# Minibinder mutants against a glycosyltransferase 2-like protein

A lone tryptophan sits among phenylalanines, serines and lysines on a mostly helical surface of the target, a glycosyltransferase 2-like domain-containing protein from Gammaproteobacteria. The binder is a three-helix minibinder of 66 residues. All structures and outcomes here are computed, so they are plausible expectations that no measurement has checked.

Target sequence: MAVNDLVSIIMPSYNSEFTIPESIDSVIYQKYSDWELIIVDDRSTDNTWQVIQKYADKYENIHAYQNKKNLGAGASRNFAIEKARGRFIAFLDSDDLWTEDKLAEQIPFMLENNYSLTYTHYSRFNSEEELSVVTAPEYTTYKKLMYSNVIGCLTAVYDTQALGKRYMPLIRKRQDMGLWLDILKDTPKAYCLPKPLAKYRMDSGMTANKFSVLSYQWKFYRDVVGLSLPRSLFTFSVYAVKGTMKHRTKRKS

Starting design: MTLSEKIEEALRAFARYEEEHAPFHGESAEDQLRRFMEFVRSEKRFTEREKKIVLAGFRAGLELRE

Folding the sequences together gives this model.
Amino acid sequence: MAVNDLVSIIMPSYNSEFTIPESIDSVIYQKYSDWELIIVDDRSTDNTWQVIQKYADKYENIHAYQNKKNLGAGASRNFAIEKARGRFIAFLDSDDLWTEDKLAEQIPFMLENNYSLTYTHYSRFNSEEELSVVTAPEYTTYKKLMYSNVIGCLTAVYDTQALGKRYMPLIRKRQDMGLWLDILKDTPKAYCLPKPLAKYRMDSGMTANKFSVLSYQWKFYRDVVGLSLPRSLFTFSVYAVKGTMKHRTKRKS
Amino acid sequence: MTLSEKIEEALRAFARYEEEHAPFHGESAEDQLRRFMEFVRSEKRFTEREKKIVLAGFRAGLELRE
Repeated sequence: MAVNDLVSIIMPSYNSEFTIPESIDSVIYQKYSDWELIIVDDRSTDNTWQVIQKYADKYENIHAYQNKKNLGAGASRNFAIEKARGRFIAFLDSDDLWTEDKLAEQIPFMLENNYSLTYTHYSRFNSEEELSVVTAPEYTTYKKLMYSNVIGCLTAVYDTQALGKRYMPLIRKRQDMGLWLDILKDTPKAYCLPKPLAKYRMDSGMTANKFSVLSYQWKFYRDVVGLSLPRSLFTFSVYAVKGTMKHRTKRKS
Repeated sequence: MTLSEKIEEALRAFARYEEEHAPFHGESAEDQLRRFMEFVRSEKRFTEREKKIVLAGFRAGLELRE
């Protein structure tokens, strides 16, 4: 039971038959070898489950599960966290990628500095090219994160030896922010490794109105964080301006 | 309905309005939030007292965010 540095990688999946092979391959190609990949298929209607099963049959450290019905990404992630045996919990969606150096750089960064929650920069990409790099501040705190969620889920790793297992709130959006805020109650800072070690896929990006997602942020402050009405009004207006004004860097040159 | 619930509904209604009316491109986030505040001012779901509370709260955040 003393697998001190095992990384449990959490991969929720839904209708990802064309992207999930690349995402799984980016885990297989990690230079850091002490990992397990836990894939939870959320009752896909395409060939995603069959693709996942082929990988799980081939690789002993890839574990596949399928929900009985569509439960959403948060529930799928929480199921995978429950199955995790590793010291470190990391997150990668079935349409995003890691660089081959990600775990080999991030895990020593955590161990050498005794950091409990870390994140990295990431780049955006589409079917043709790698695009802009999204940077993040050197560190964040509970208070700072309330105004801007600077922790990309695909970049985050937390240490269960320090924190125990932590789970996402089961809400439609902002599940990851809820987890980070919960962790930041018990550790004063999360730290950034300032390298673009993950890649966020833009080909399936949302074109939704900015305000369509802000209603979820309002509900998050009121119902999940539990802020008072005056504090929620204040915090929301700051977040709305920062979040809607937070521009990605131009395309990577 | 609570004021909080009214705010949540107003945000969704404004989002639908923006989608149906081909929203302005290139508008700053601050300008868009100020347009939402005007939307709140015209909304029948809020009492005049509720409008004062909501608009003052948002204005405070905009003015003190730095």

Each mutant is made from the best design so far, the incumbent, and compared with it. Residues numbered up to 66 are the binder's, and those with three-digit numbers are the target's.

## 1. A60I+G61W

Our read on A60I+G61W is a probable loss in predicted affinity. Both mutations put bulky hydrophobic side chains at small positions in helix 3. Neither the start nor the mutant can be placed reliably on the target, so contacts cannot explain the loss. The start remains the incumbent.

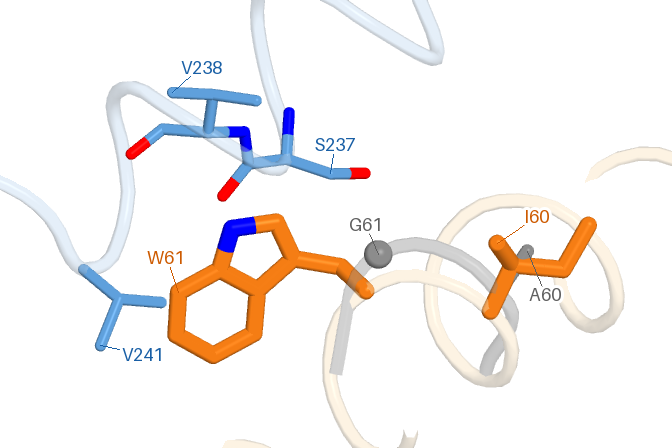
G61W and A60I near target Ser237, Val238 and Val241, with the old binder laid onto the new pose, old side chains gray, new ones orange and target residues blue. The close-ups each come from a single predicted structure, whose polar contacts are dashed; some don't hold up in repeat predictions, and the text doesn't count them.

## 2. S4E

With S4E in place, the binder is predicted to bind the target worse. A small hydroxyl side chain early in helix 1 becomes longer and negatively charged. The binding mode stays uncertain, leaving the cause open, and Ser4 is retained.

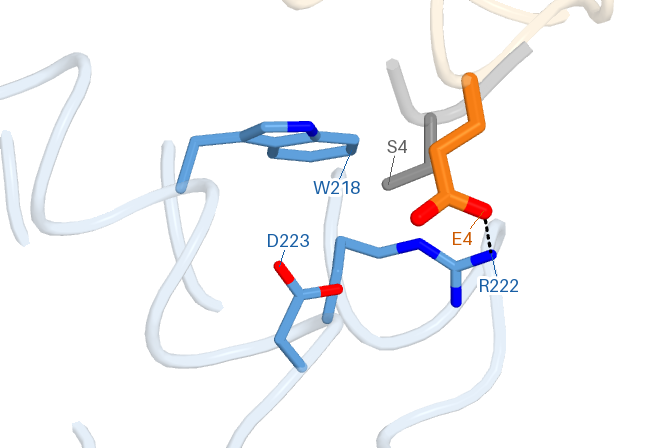
S4E with target Trp218, Arg222 and Asp223.

## 3. F58Q

With F58Q, the modelled complex seems about as tightly bound as before. Exchanging an aromatic ring in helix 3 for a polar amide still gives no dependable placement, and the mutation is not kept.

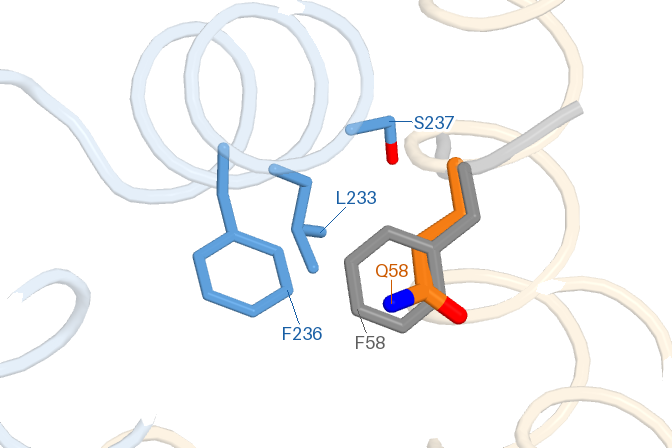
F58Q with target Leu233, Phe236 and Ser237.

## 4. E8D+A60T

From what the model says, E8D+A60T likely diminishes binding. An acidic side chain in helix 1 shortens, and an alanine in helix 3 becomes a branched, polar threonine. There are no trustworthy contacts to show which matters, and both are dropped.

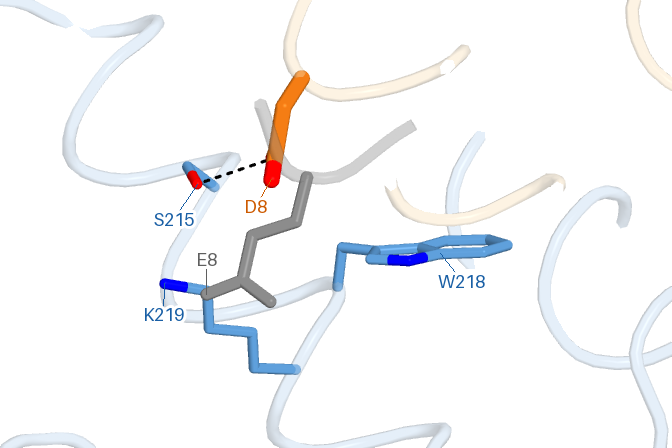
E8D with target Ser215, Trp218 and Lys219.

## 5. Q32W+R65W

Judged against the incumbent, the predicted hold of Q32W+R65W is neither much firmer nor much looser. This mutant does take a defined position, with Trp32 in helix 2 against target Phe211 and Leu214, and Trp65 in helix 3 against Lys242. These contacts bring no evident advantage, so the start stays.

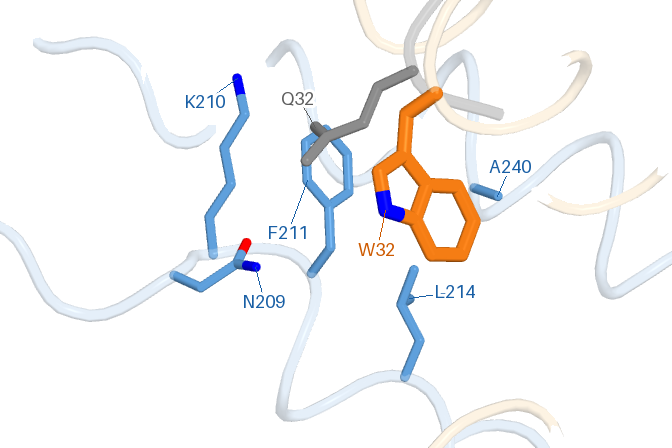
Q32W with target Asn209, Lys210, Phe211, Leu214 and Ala240.

## 6. E18R+E19H

Were the binder to take on E18R+E19H, the expected result would be little change in binding. The pair removes two negative charges from helix 1 and adds a positive one. Placement remains unresolved, and neither mutation is carried forward.

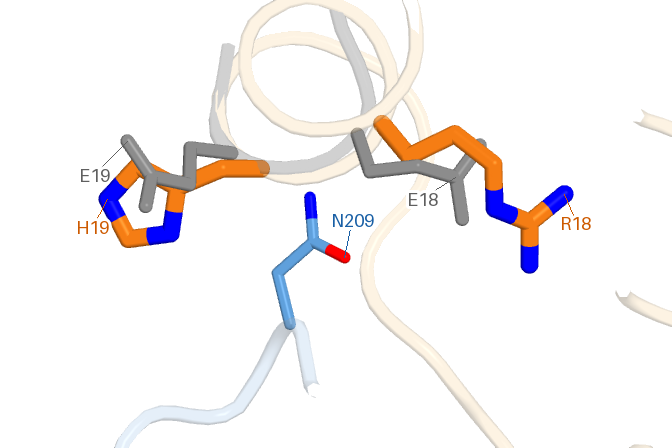
E19H and E18R with target Asn209.

## 7. E19G

For E19G, the prediction reads as no real difference in affinity. The mutant has a defined binding mode, but Gly19 in helix 1, lacking a side chain, only grazes target Asn209 in a loop. Glu19 stays.

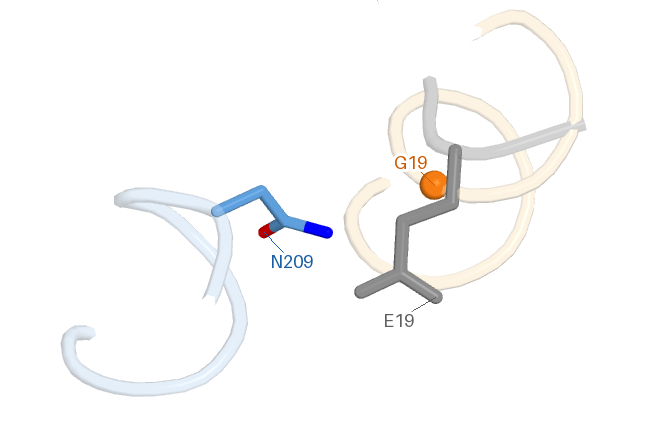
E19G with target Asn209.

## 8. F58L

With F58L in place, the binder is predicted to bind the target far better. Where the start has no settled position, Leu58 in helix 3 now rests against target Leu233, and its backbone hydrogen-bonds to Ser237.

Leucine is hydrophobic like phenylalanine, but smaller and without the rigid ring. Since glutamine does not help here, removing the ring appears insufficient, and the position probably needs a compact nonpolar side chain. F58L becomes the incumbent.

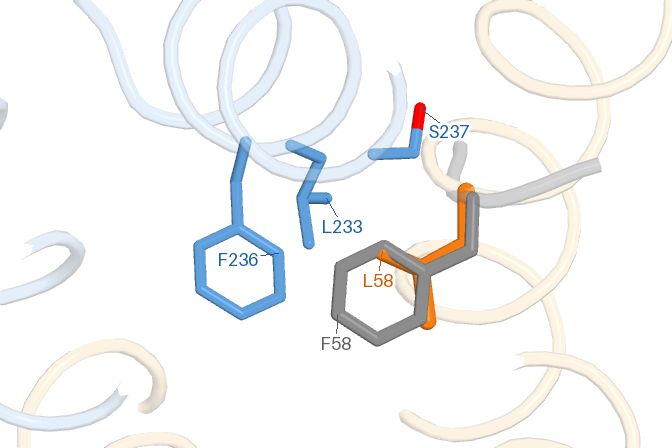
F58L with target Leu233, Phe236 and Ser237.

## 9. I7V+G61L

With I7V+G61L, the modelled complex seems far more loosely bound. In the incumbent, Ile7 in helix 1 leans on target Trp218, while Gly61 in helix 3 skims Phe234, Ser237 and Val238. The mutant loses its defined placement.

Valine may fall short of the tryptophan, or leucine may wedge apart helices that glycine lets approach closely. The two effects cannot be separated, and neither mutation is kept.

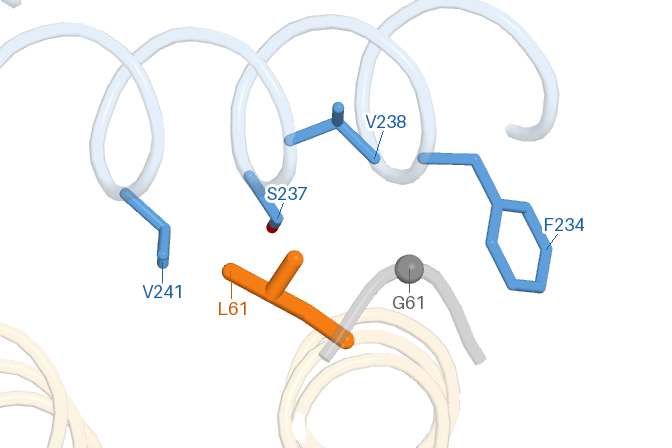
G61L with target Phe234, Ser237, Val238 and Val241.

## 10. R65A

According to the model, R65A likely enhances binding. Arg65, at the end of helix 3, contacts target Val241, whereas Ala65 nestles against Val238, Val241 and Lys242. The backbone of Gly61 gains a hydrogen bond to Ser237, although Ala29 loses contact with Thr244.

A methyl group plausibly fits the valines better than a long charged chain, and it avoids putting a positive charge beside Lys242. The incumbent now carries F58L+R65A.

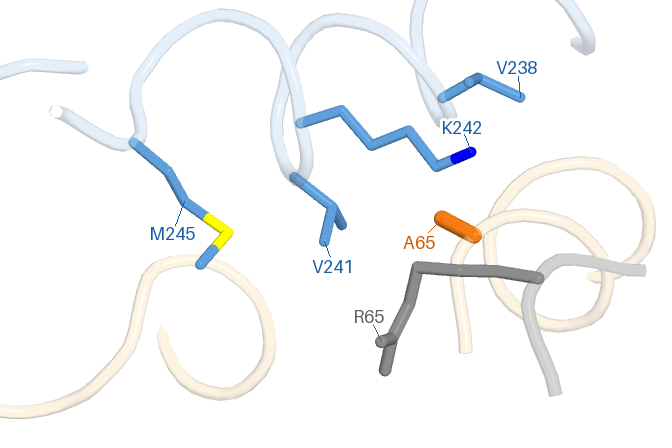
R65A with target Val238, Val241, Lys242 and Met245.

## 11. S4Y+I7N

Against the incumbent, the predicted hold of S4Y+I7N is far looser. Before mutation, Ser4 hydrogen-bonds to target Trp218 and Arg222, and Ile7 lies against Trp218. Afterwards no reliable binding mode remains.

Tyrosine probably cannot reproduce serine's short-range bonds, which would also fit the loss with S4E. Asparagine, meanwhile, offers a polar amide where the indole had a hydrocarbon partner. Either could be responsible, and both are dropped.

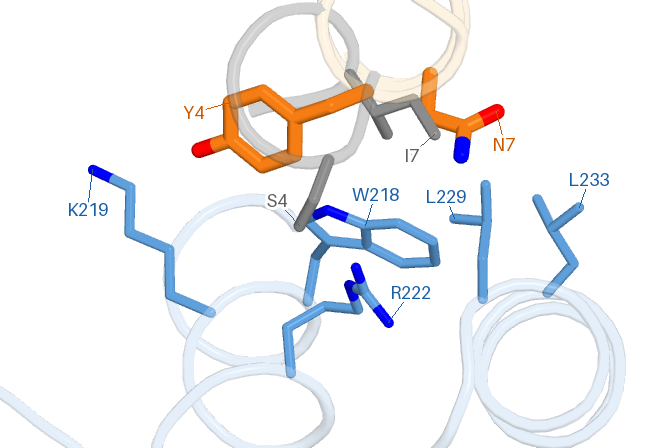
S4Y and I7N with target Trp218, Lys219, Arg222, Leu229 and Leu233.

## 12. L11H+F24H

Were the binder to adopt L11H+F24H, a large loss of binding would be expected. Leu11 in helix 1 sits among target Phe211, Ser215, Trp218 and Phe236, while Phe24, in a binder loop, makes no lasting target contact. The double mutant cannot be placed with confidence.

A polar imidazole seems poorly suited to the largely aromatic pocket around position 11, but replacing Phe24 could also disturb the binder's own fold. The incumbent stands.

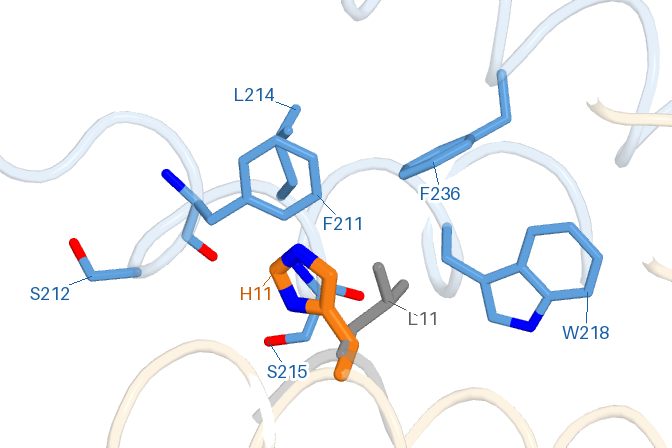
L11H, laid onto the earlier design's pose, with target Phe211, Ser212, Leu214, Ser215, Trp218 and Phe236.

## 13. L11I+A60G

Our read on L11I+A60G is a probable gain in predicted affinity. Ile11 keeps leucine's partners and adds target Leu214. Nearby, Ile7 gains contact with Leu229 and Leu233, and Glu8 with Trp218. In helix 3, Gly60 only brushes Phe234, which Ala60 rested against.

The new contacts suggest that helix 1 seats more snugly, though neither mutation is tested alone. Both join F58L+R65A in the incumbent.

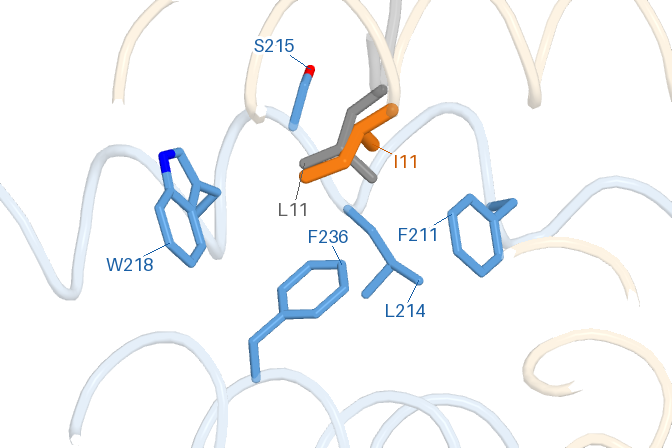
L11I with target Phe211, Leu214, Ser215, Trp218 and Phe236.

## 14. A15Y+G60M

With A15Y+G60M, the computed complex seems much more loosely bound. Ala15 in helix 1 fits against target Phe211 and Ser212, with a backbone hydrogen bond to Asn209. Tyr15 reaches Phe211 and Leu214 but gives up Ser212 and that bond, and both Ile11 and Phe36 lose Phe211. Met60 makes fuller contact with Phe234 than glycine does.

The losses cluster around position 15, suggesting that the tyrosine ring crowds its neighbours away from Phe211. The pair is not kept.

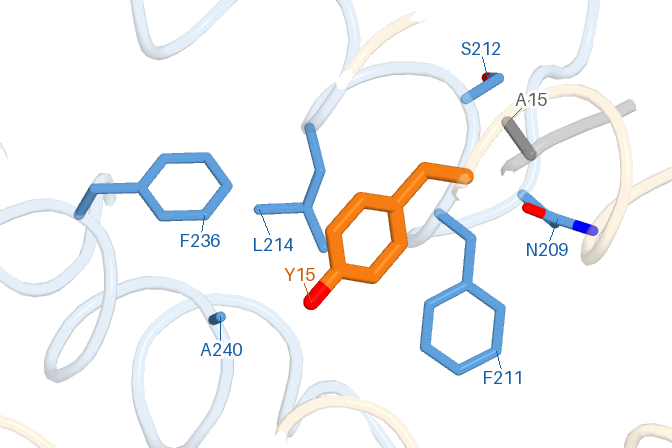
A15Y with target Asn209, Phe211, Ser212, Leu214, Phe236 and Ala240.

## 15. E8D+A15N

From what the model says, E8D+A15N likely diminishes binding sharply. Glu8 lies along target Trp218 and Lys219, while the shorter Asp8 forms a salt bridge with Lys219 but leaves the tryptophan. Asn15 still contacts Phe211 and Ser212 and hydrogen-bonds to their backbone, but the bond to Asn209 disappears.

The new polar bonds may not repay the cost of taking those groups out of water. Asp8 also features in an earlier losing pair, as does a larger residue at 15, so either may contribute. The incumbent is unchanged.

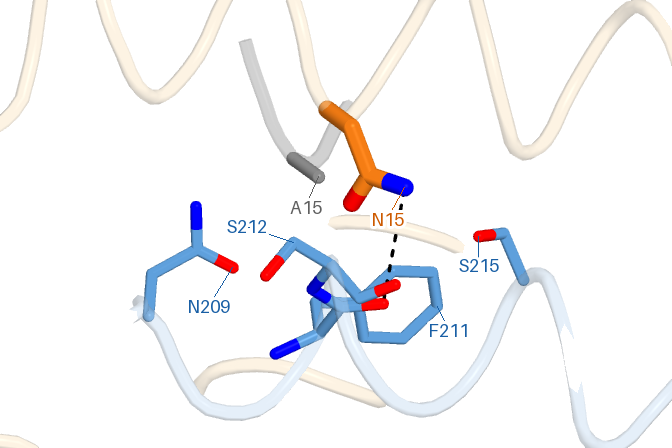
A15N with target Asn209, Phe211, Ser212 and Ser215.

## 16. E19D+L62F

Judged against the incumbent, the predicted hold of E19D+L62F is about equally firm. Asp19 contacts and hydrogen-bonds to target Asn209, which Glu19 hardly reaches. Phe62 in helix 3 keeps leucine's backbone bond to Ser237 and adds contact with Val241. The contacts do not explain why these additions bring no gain, and neither is retained.

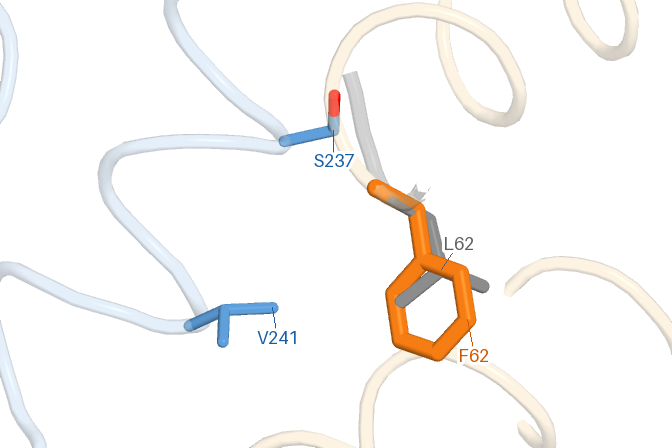
L62F with target Ser237 and Val241.

## 17. G60M+L64Y

Were the binder to take on G60M+L64Y, the expected result would be improved binding. Met60 lies against target Phe234, and Tyr64, also in helix 3, keeps leucine's contacts with Phe234 and Val238 while extending to Tyr147. Gly61 loses its backbone bond to Ser237.

Broader coverage of this aromatic patch plausibly outweighs the lost bond, though the credit cannot be divided. That Met60 is tolerated here also points to Tyr15 as the likelier problem in mutant 14. Both mutations enter the incumbent.

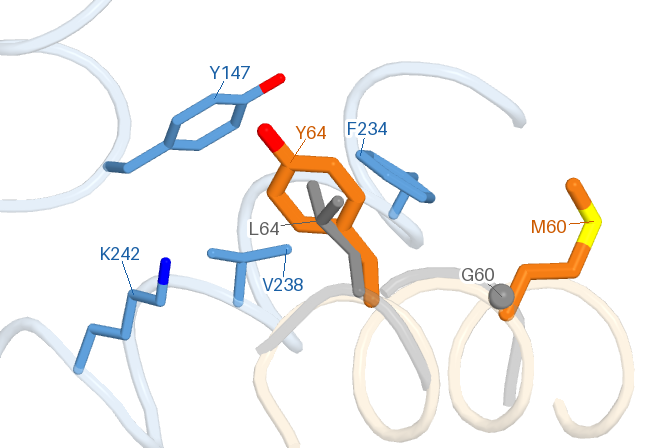
L64Y and G60M with target Tyr147, Phe234, Val238 and Lys242.

## 18. Q32T+L33A

For Q32T+L33A, the prediction reads as a large loss in affinity. In helix 2, Thr32 keeps glutamine's contact with target Phe211, but Ala33 no longer reaches Ser237. Ile11 and Phe36 lose Phe211 and Glu30 loses Val241, while Glu18 picks up Phe211.

Shortening both side chains may shift how helix 2 sits and unsettle the cluster around Phe211. Neither mutation is kept.

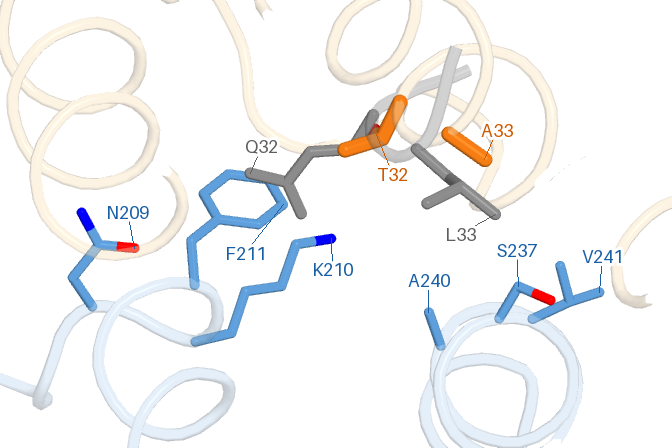
Q32T and L33A with target Asn209, Lys210, Phe211, Ser237, Ala240 and Val241.

## The best design

Mutant 17 ranks highest, differing from the start by L11I+F58L+A60M+L64Y+R65A. It is predicted to bind far better than the start, with a confidently modelled interface.

Final sequence: MTLSEKIEEAIRAFARYEEEHAPFHGESAEDQLRRFMEFVRSEKRFTEREKKIVLAGLRMGLEYAE

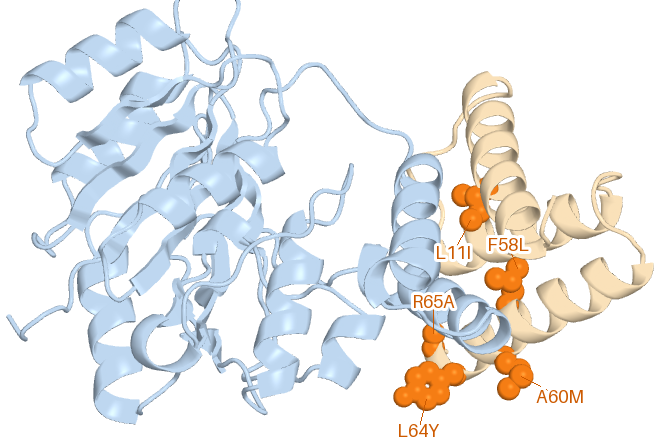
The whole final complex, with the target pale blue, the binder pale orange and side chains that differ from the start as orange spheres.

## What this target wants from a binder

On helix 1, the predictions favor a small hydrogen-bonding Ser4 beside target Trp218 and Arg222, with Ile7 and Glu8 along the tryptophan. Aliphatic Ile11 fills the pocket lined by Phe211, Trp218 and Phe236, and small Ala15 fits beside Phe211. On helix 2, they favor keeping Gln32 and Phe36 against Phe211, and Leu33 against Ser237.

Helix 3 has the clearest evidence, from single mutations: a compact hydrophobic leucine at 58 against Leu233, and alanine over arginine at 65 beside Val238, Val241 and Lys242. Met60 and Tyr64 are favored as a pair over the patch around Phe234.

The predictions disfavor glutamate at 4 and, on the evidence of paired mutations, bulk at 4, 15 or 61, polar groups at 7 or 11, and shorter side chains at 8, 32 or 33. Overall they favor a close nonpolar fit around Phe211 and Trp218 over extra polar bonds.